# Side-chain replacements in a nanobody against a DUF309 protein

The target is a DUF309 domain-containing protein from a Planctomycetota bacterium.

Target sequence: MPRIEPEEQDFDPEEFSEADAERAFAEGVRLFNAGDYHAAHEALEQCWLATEGADSDLFKGLIQAAICMYHFRRANLAGARKLYSGHRKLLGPYLPERRGLDLDGFLAAMQRTMRPVLRARADEDVSFELEERPILRLIPRPGSGGSPQPRASGSL

Starting nanobody, numbered sequentially along the chain: QVQLVESGGGSAQPGGSLRLSCAVSGSLPSSYLLGWFRQAPGKQRELVARILNTKPFTNYADSVKGRFTISRDNGWNTVYLQSNSLKPEDSAVYYCNVRALDLYDVENIEYWGQGTQVTVSS

Predicted starting complex, target first:
Amino acid sequence: MPRIEPEEQDFDPEEFSEADAERAFAEGVRLFNAGDYHAAHEALEQCWLATEGADSDLFKGLIQAAICMYHFRRANLAGARKLYSGHRKLLGPYLPERRGLDLDGFLAAMQRTMRPVLRARADEDVSFELEERPILRLIPRPGSGGSPQPRASGSL
Amino acid sequence: QVQLVESGGGSAQPGGSLRLSCAVSGSLPSSYLLGWFRQAPGKQRELVARILNTKPFTNYADSVKGRFTISRDNGWNTVYLQSNSLKPEDSAVYYCNVRALDLYDVENIEYWGQGTQVTVSS
């Protein structure tokens, strides 16, 4: 049966701004570090969808790291291994650091956490302690002279 | 396989308008971005506008915001680019694009049309 639709649409879908992308990135990093891997991948996906250019594979690599950990927590070790391999391939060109993130440290942390999964035989049970999960760390800036001096404190 | 055929290119005066269309056929993935890129001579291909098929999401290049509008029909058989307030800097070959989205693969699969020329006199 032929389908009848309006020839032209309709509404312009909601635009995703640069400020929206920065907020989604920060939220995705926060959620990843909190161990909420499903929500982390959703936030980072919004960044990835908005990005054409140099950081597109950065966001996809972080998404795959989140999906890797999501599968690990759900005991889908085959899924975890696939996304582990993918995230390393995608993030490798950004080493050692991009957008202030310590990616060298992050890949090392992912490897430490995933080592039991990579060694496991088929259907072997493995897990990780949440306190030992990989963390996306910001690289500290050297010696900034300046916290704004708060008037309320008076201590400086 | 996805096939993309652009139409609606041509010449315009500065401040004028053109409406580009892209006919989309073939086996589309379940999740994809559909949209427009452009390439001027000696420049890299750049995003113009695109829309996601599965939820409300639109992305415009800063250089076209407020002047260009992407839209589509209900069946996702055609995507349009309404290009208003045209400038000589908008002169380029405009390409329709589908990007298949697969968060589980390293590479995206992309399909491109052959392009349609837009020329805005200086």

All structures and binding effects here are computed rather than measured, so they may be mistaken.

## R50G

Replacing the nanobody's Arg50, in CDR2, with glycine is predicted to diminish binding. The arginine forms a salt bridge with target Glu52 and hydrogen bonds to the target backbone at Leu49 and Thr51. Glycine has no side chain to do either, which may explain why the mutant cannot be placed reliably. The starting design remains the reference, the best design so far.

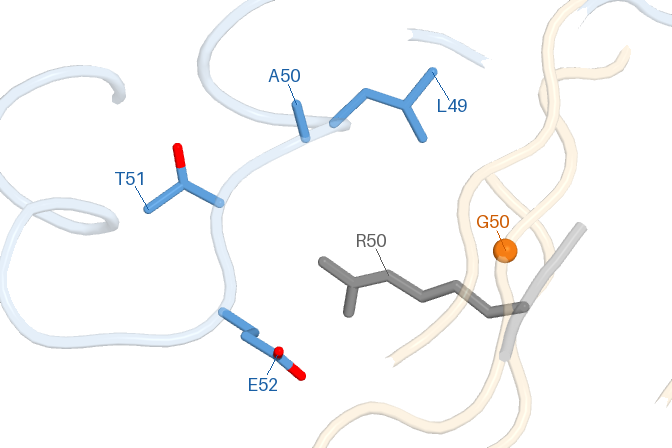
R50G near target Leu49, Thr51 and Glu52, with the old side chain gray, the new residue orange and target residues blue. These views use one predicted model apiece and draw its polar contacts as dashes; the description keeps to bonds found in a majority of the models.

## F57W and E110R

Together, F57W in CDR2 and E110R in CDR3 are predicted to boost binding. Tryptophan rests against target Phe16, Leu49 and Ala50, as phenylalanine does. Binder Glu110 has no lasting partner on the target, whereas Arg110 forms a salt bridge with target Glu52. Reversing the charge near this acid plausibly helps, although the two effects cannot be separated. This mutant becomes the reference.

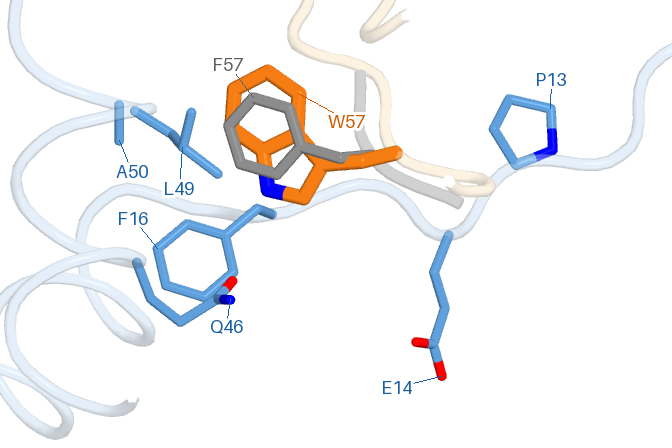
F57W beside target Phe16, Gln46, Leu49 and Ala50.

## R50V and D105Q

Combining R50V with D105Q in CDR3 is predicted to diminish binding greatly. Valine cannot reproduce the arginine's salt bridge to target Glu52 or its hydrogen bond to the target backbone, now at Ala50. Binder Asp105 holds target Lys60 and Gln64 through its backbone, as glutamine could in principle. Suspicion therefore falls on R50V, but there is no dependable model of this complex to check.

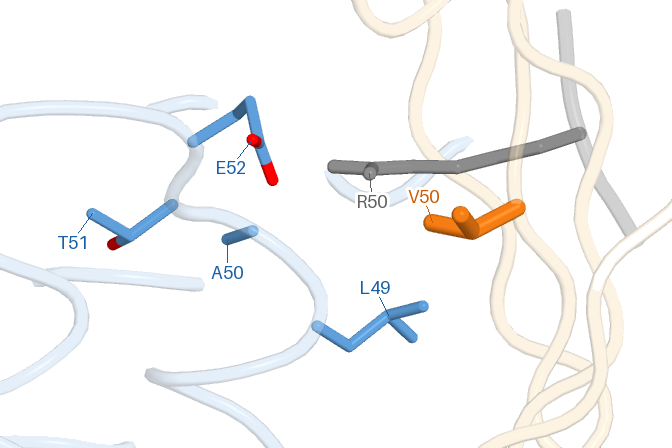
R50V near target Ala50 and Glu52.

## R50I and L52F

The CDR2 pair R50I and L52F is also predicted to diminish binding sharply. Isoleucine removes the positive charge facing target Glu52, while phenylalanine adds bulk where binder Leu52 meets target Leu49. Either could contribute, and the mutant's position on the target is uncertain.

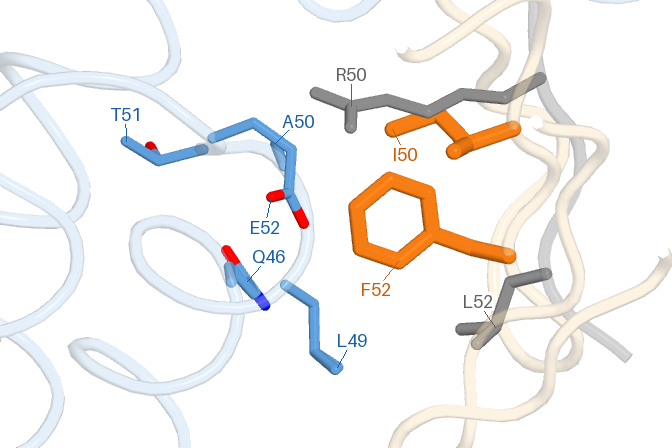
R50I and L52F with target Gln46, Leu49 and Glu52.

## R99H

On its own, R99H in CDR3 is predicted to diminish binding severely. Binder Arg99 forms another salt bridge to target Glu52 and donates hydrogen bonds to the target backbone at Trp48 and Thr51. Histidine is shorter and mostly neutral, so it probably lacks both the reach and the charge for this job. No convincing bound arrangement emerges.

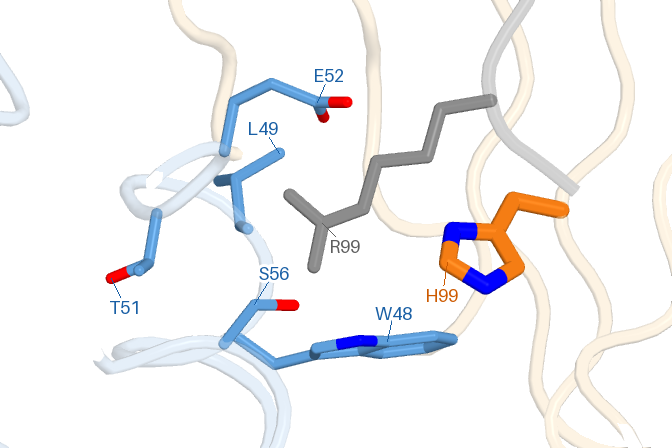
R99H near target Trp48, Thr51 and Glu52.

## L103F

The CDR3 replacement L103F is predicted to diminish binding. Leucine touches target Trp48 and Ile63, and phenylalanine extends that contact to Glu45, Lys60 and Ile67. However, binder Tyr104 loses its hydrogen bond to target His71, and the backbone of binder Asp105 releases target Gln64. The ring seems to gain packing at its neighbors' expense.

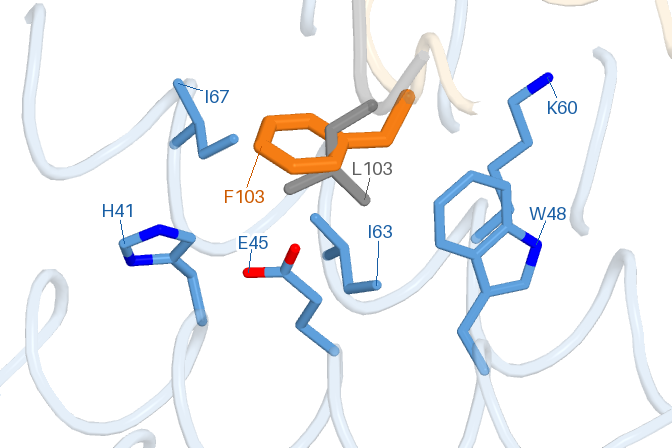
L103F among target Glu45, Trp48, Lys60, Ile63 and Ile67.

## R50K and R99Y

Making R50K and R99Y together is predicted to diminish binding by a wide margin. Lysine still hydrogen-bonds to the target backbone, and tyrosine lies against target Trp48, but neither forms a salt bridge with target Glu52, and the nanobody shifts. Keeping a positive charge at binder position 50 is apparently not enough when both arginines are gone.

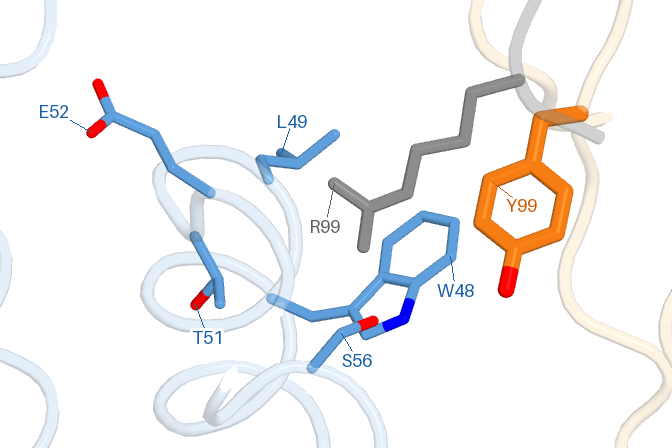
R99Y beside target Trp48 and Glu52.

## R110Y

R110Y is predicted to diminish binding. Tyrosine still reaches target Glu52, touching it and forming a hydrogen bond, but the salt bridge disappears, as does a hydrogen bond from binder Asn108 to target Asp57. This single replacement suggests that charge matters at binder position 110, beyond simply making contact. The reference keeps arginine.

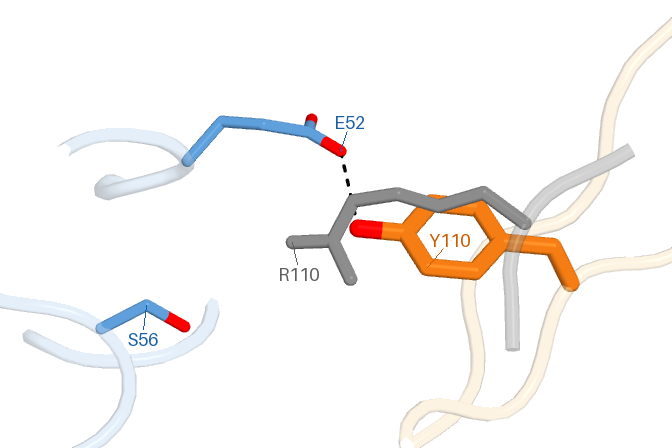
R110Y with target Glu52 and Ser56.

## K55H and L101V

The mutant carrying K55H in CDR2 and L101V in CDR3 is predicted to diminish binding strongly. Binder Lys55 only grazes target Phe11 and Gln46, and histidine makes no persistent contact. Valine retains leucine's partners, target Trp48 and Leu49, while binder Asp105 loses its backbone hydrogen bond to target Gln64. These modest differences do not explain so large a drop.

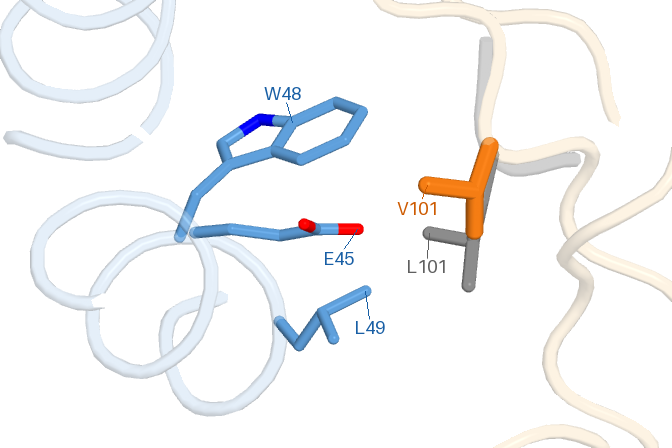
L101V near target Glu45, Trp48 and Leu49.

## D105E

The conservative replacement D105E is predicted to boost binding. The backbone hydrogen bonds to target Lys60 and Gln64 persist, and glutamate adds a salt bridge to target Lys82. Aspartate makes this bridge in the starting design but not in the reference, so the extra methylene probably puts the lysine within easier reach. Glu105 is carried forward into the new reference.

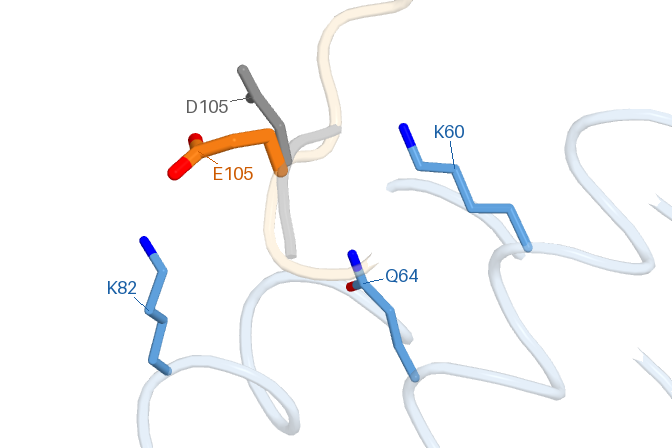
D105E with target Lys60, Gln64 and Lys82.

## S31T and L52V

Pairing S31T in CDR1 with L52V in CDR2 is predicted to boost binding further. Serine has no stable contact with the target, whereas threonine hydrogen-bonds to target Glu45 and nestles against both it and Leu49. A hydroxyl beside a methyl group suits this partly polar, partly greasy patch.

The smaller valine still touches target Leu49. Nearby, binder Leu33 gains contact with target Trp48, and binder Pro56 forms a backbone hydrogen bond with target Glu14, although some packing elsewhere is lost. Neither replacement can take sole credit, and both enter the reference.

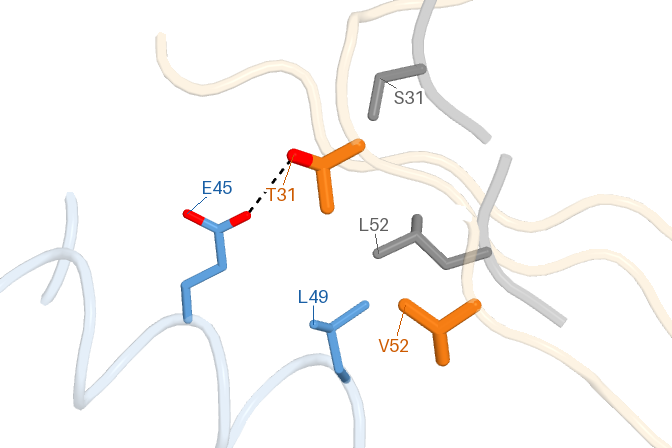
S31T and L52V beside target Glu45 and Leu49.

## L101N

L101N is predicted to diminish binding. In the current reference, binder Leu101 fits against target Glu45, Trp48 and Lys60, of which asparagine keeps only Trp48. A polar amide is probably a poor substitute for leucine beside an indole ring and the hydrocarbon stems of charged side chains.

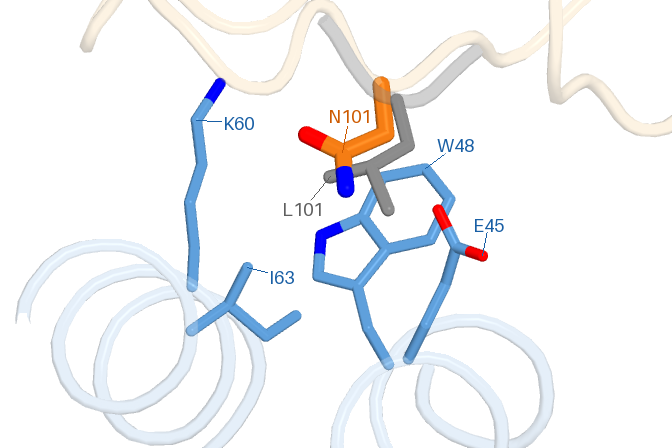
L101N among target Glu45, Trp48 and Lys60.

## L33W and L103Y

Introducing L33W in CDR1 and L103Y in CDR3 is predicted to diminish binding. Tryptophan gives up leucine's contacts with target Trp48 and Leu49 and lies against target Glu52, which loses its salt bridge to binder Arg50. Tyrosine gains contact with target His41 and Ile63 and a hydrogen bond to Glu45, but binder Tyr104 parts from target Ile67. As with L103F, added bulk may disturb useful interactions nearby.

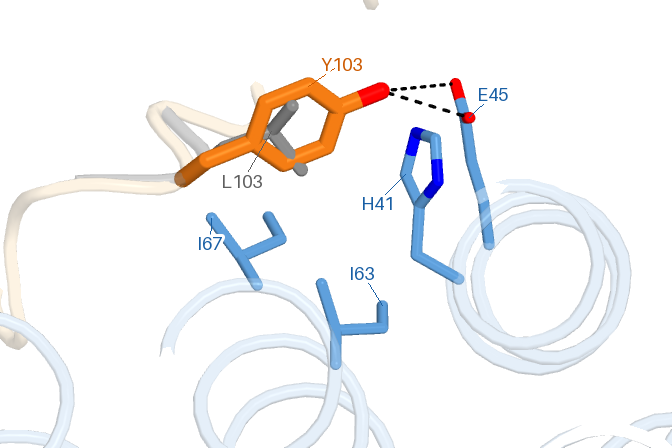
L103Y among target His41, Glu45, Ile63 and Ile67.

## R99G and D102R

The CDR3 replacements R99G and D102R are predicted to diminish binding drastically. In the reference, binder Arg99 engages target Trp48, Thr51, Glu52 and Ser56, while binder Asp102 only brushes target Lys60 and Gln64. Glycine removes a well-connected side chain, and the new arginine might repel target Lys60. Both explanations are tentative, since the mutant has no reliable placement.

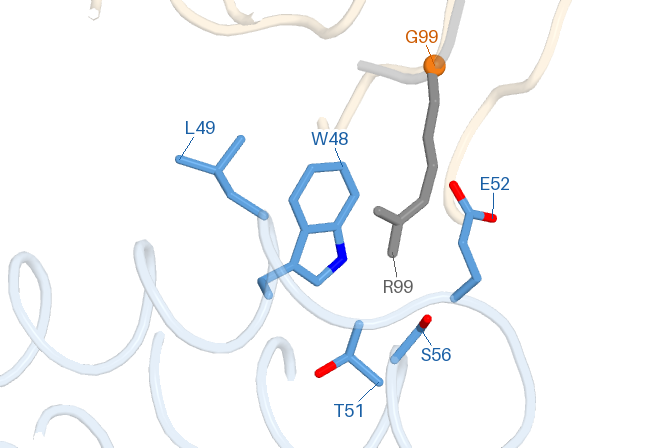
R99G laid onto the reference's pose, near target Trp48, Thr51, Glu52 and Ser56.

## W57F and E105D

Restoring two starting residues through W57F and E105D is predicted to diminish binding. Phenylalanine keeps contact with target Phe16 and Gln46 but loses Leu49. Aspartate keeps the backbone hydrogen bonds but loses the salt bridge to target Lys82. This agrees with the D105E result, while leaving tryptophan's own contribution unresolved.

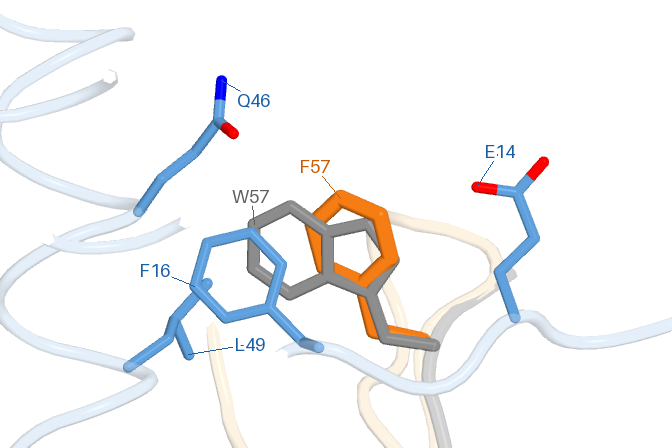
W57F beside target Phe16, Gln46 and Leu49.

## R99I and D102Q

R99I with D102Q is predicted to diminish binding greatly. Isoleucine preserves packing against target Trp48 but none of arginine's polar interactions, and glutamine gains a hydrogen bond from its backbone to target Lys60. In line with the other replacements of binder Arg99, hydrophobic contact seems unable to stand in for the charged guanidinium group. The reference is unchanged.

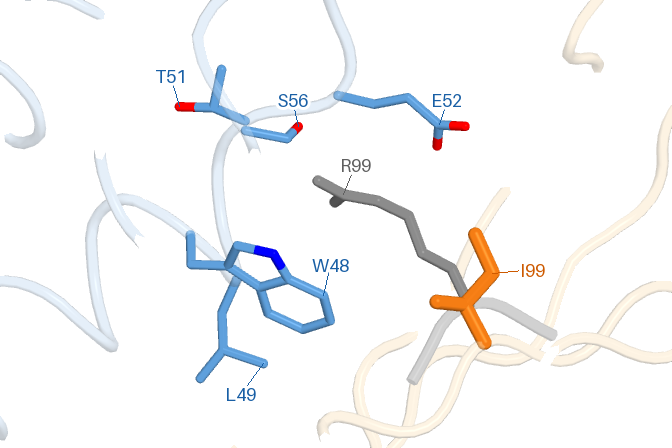
R99I near target Trp48, Thr51, Glu52 and Ser56.

## The final design

The best design overall carries S31T, L52V, F57W, D105E and E110R, which together are predicted to boost binding greatly over the start. Its interface is modelled with confidence.

Final sequence: QVQLVESGGGSAQPGGSLRLSCAVSGSLPSTYLLGWFRQAPGKQRELVARIVNTKPWTNYADSVKGRFTISRDNGWNTVYLQSNSLKPEDSAVYYCNVRALDLYEVENIRYWGQGTQVTVSS

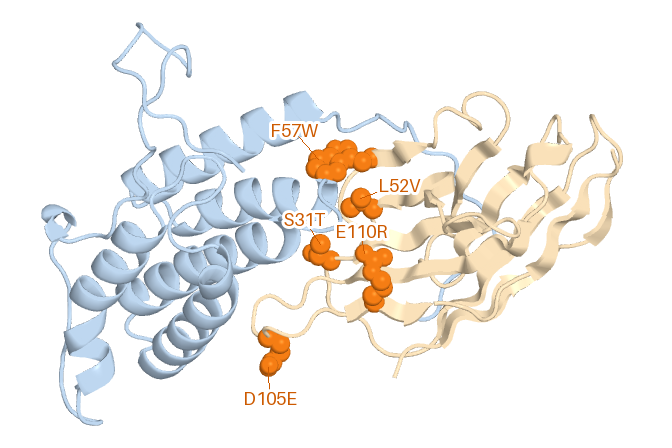
The whole final complex, with the target pale blue, the binder pale orange and side chains that differ from the start as orange spheres.

## What this target wants from a binder

Above all, the predictions favor arginines at binder positions 50, 99 and 110 around target Glu52, with the first two also bonding to the target backbone. Beside this charged cluster, target Trp48 and Leu49 are covered by the binder's hydrophobic Leu33, Val52, Trp57 and Leu101, with Thr31 adding a hydrogen bond at the edge. Support for Thr31, Val52 and Trp57 comes only from paired replacements.

Further along CDR3, the models favor leucine at 103 and glutamate at 105, long enough to reach target Lys82. Binder Tyr104 and Val106 supply more packing, though neither is varied, and the loop's backbone holds target Lys60 and Gln64.

The predictions argue against replacing any of these arginines, putting a smaller or polar residue at binder position 101, or placing an aromatic ring at 103, where extra contacts come with losses for neighboring residues.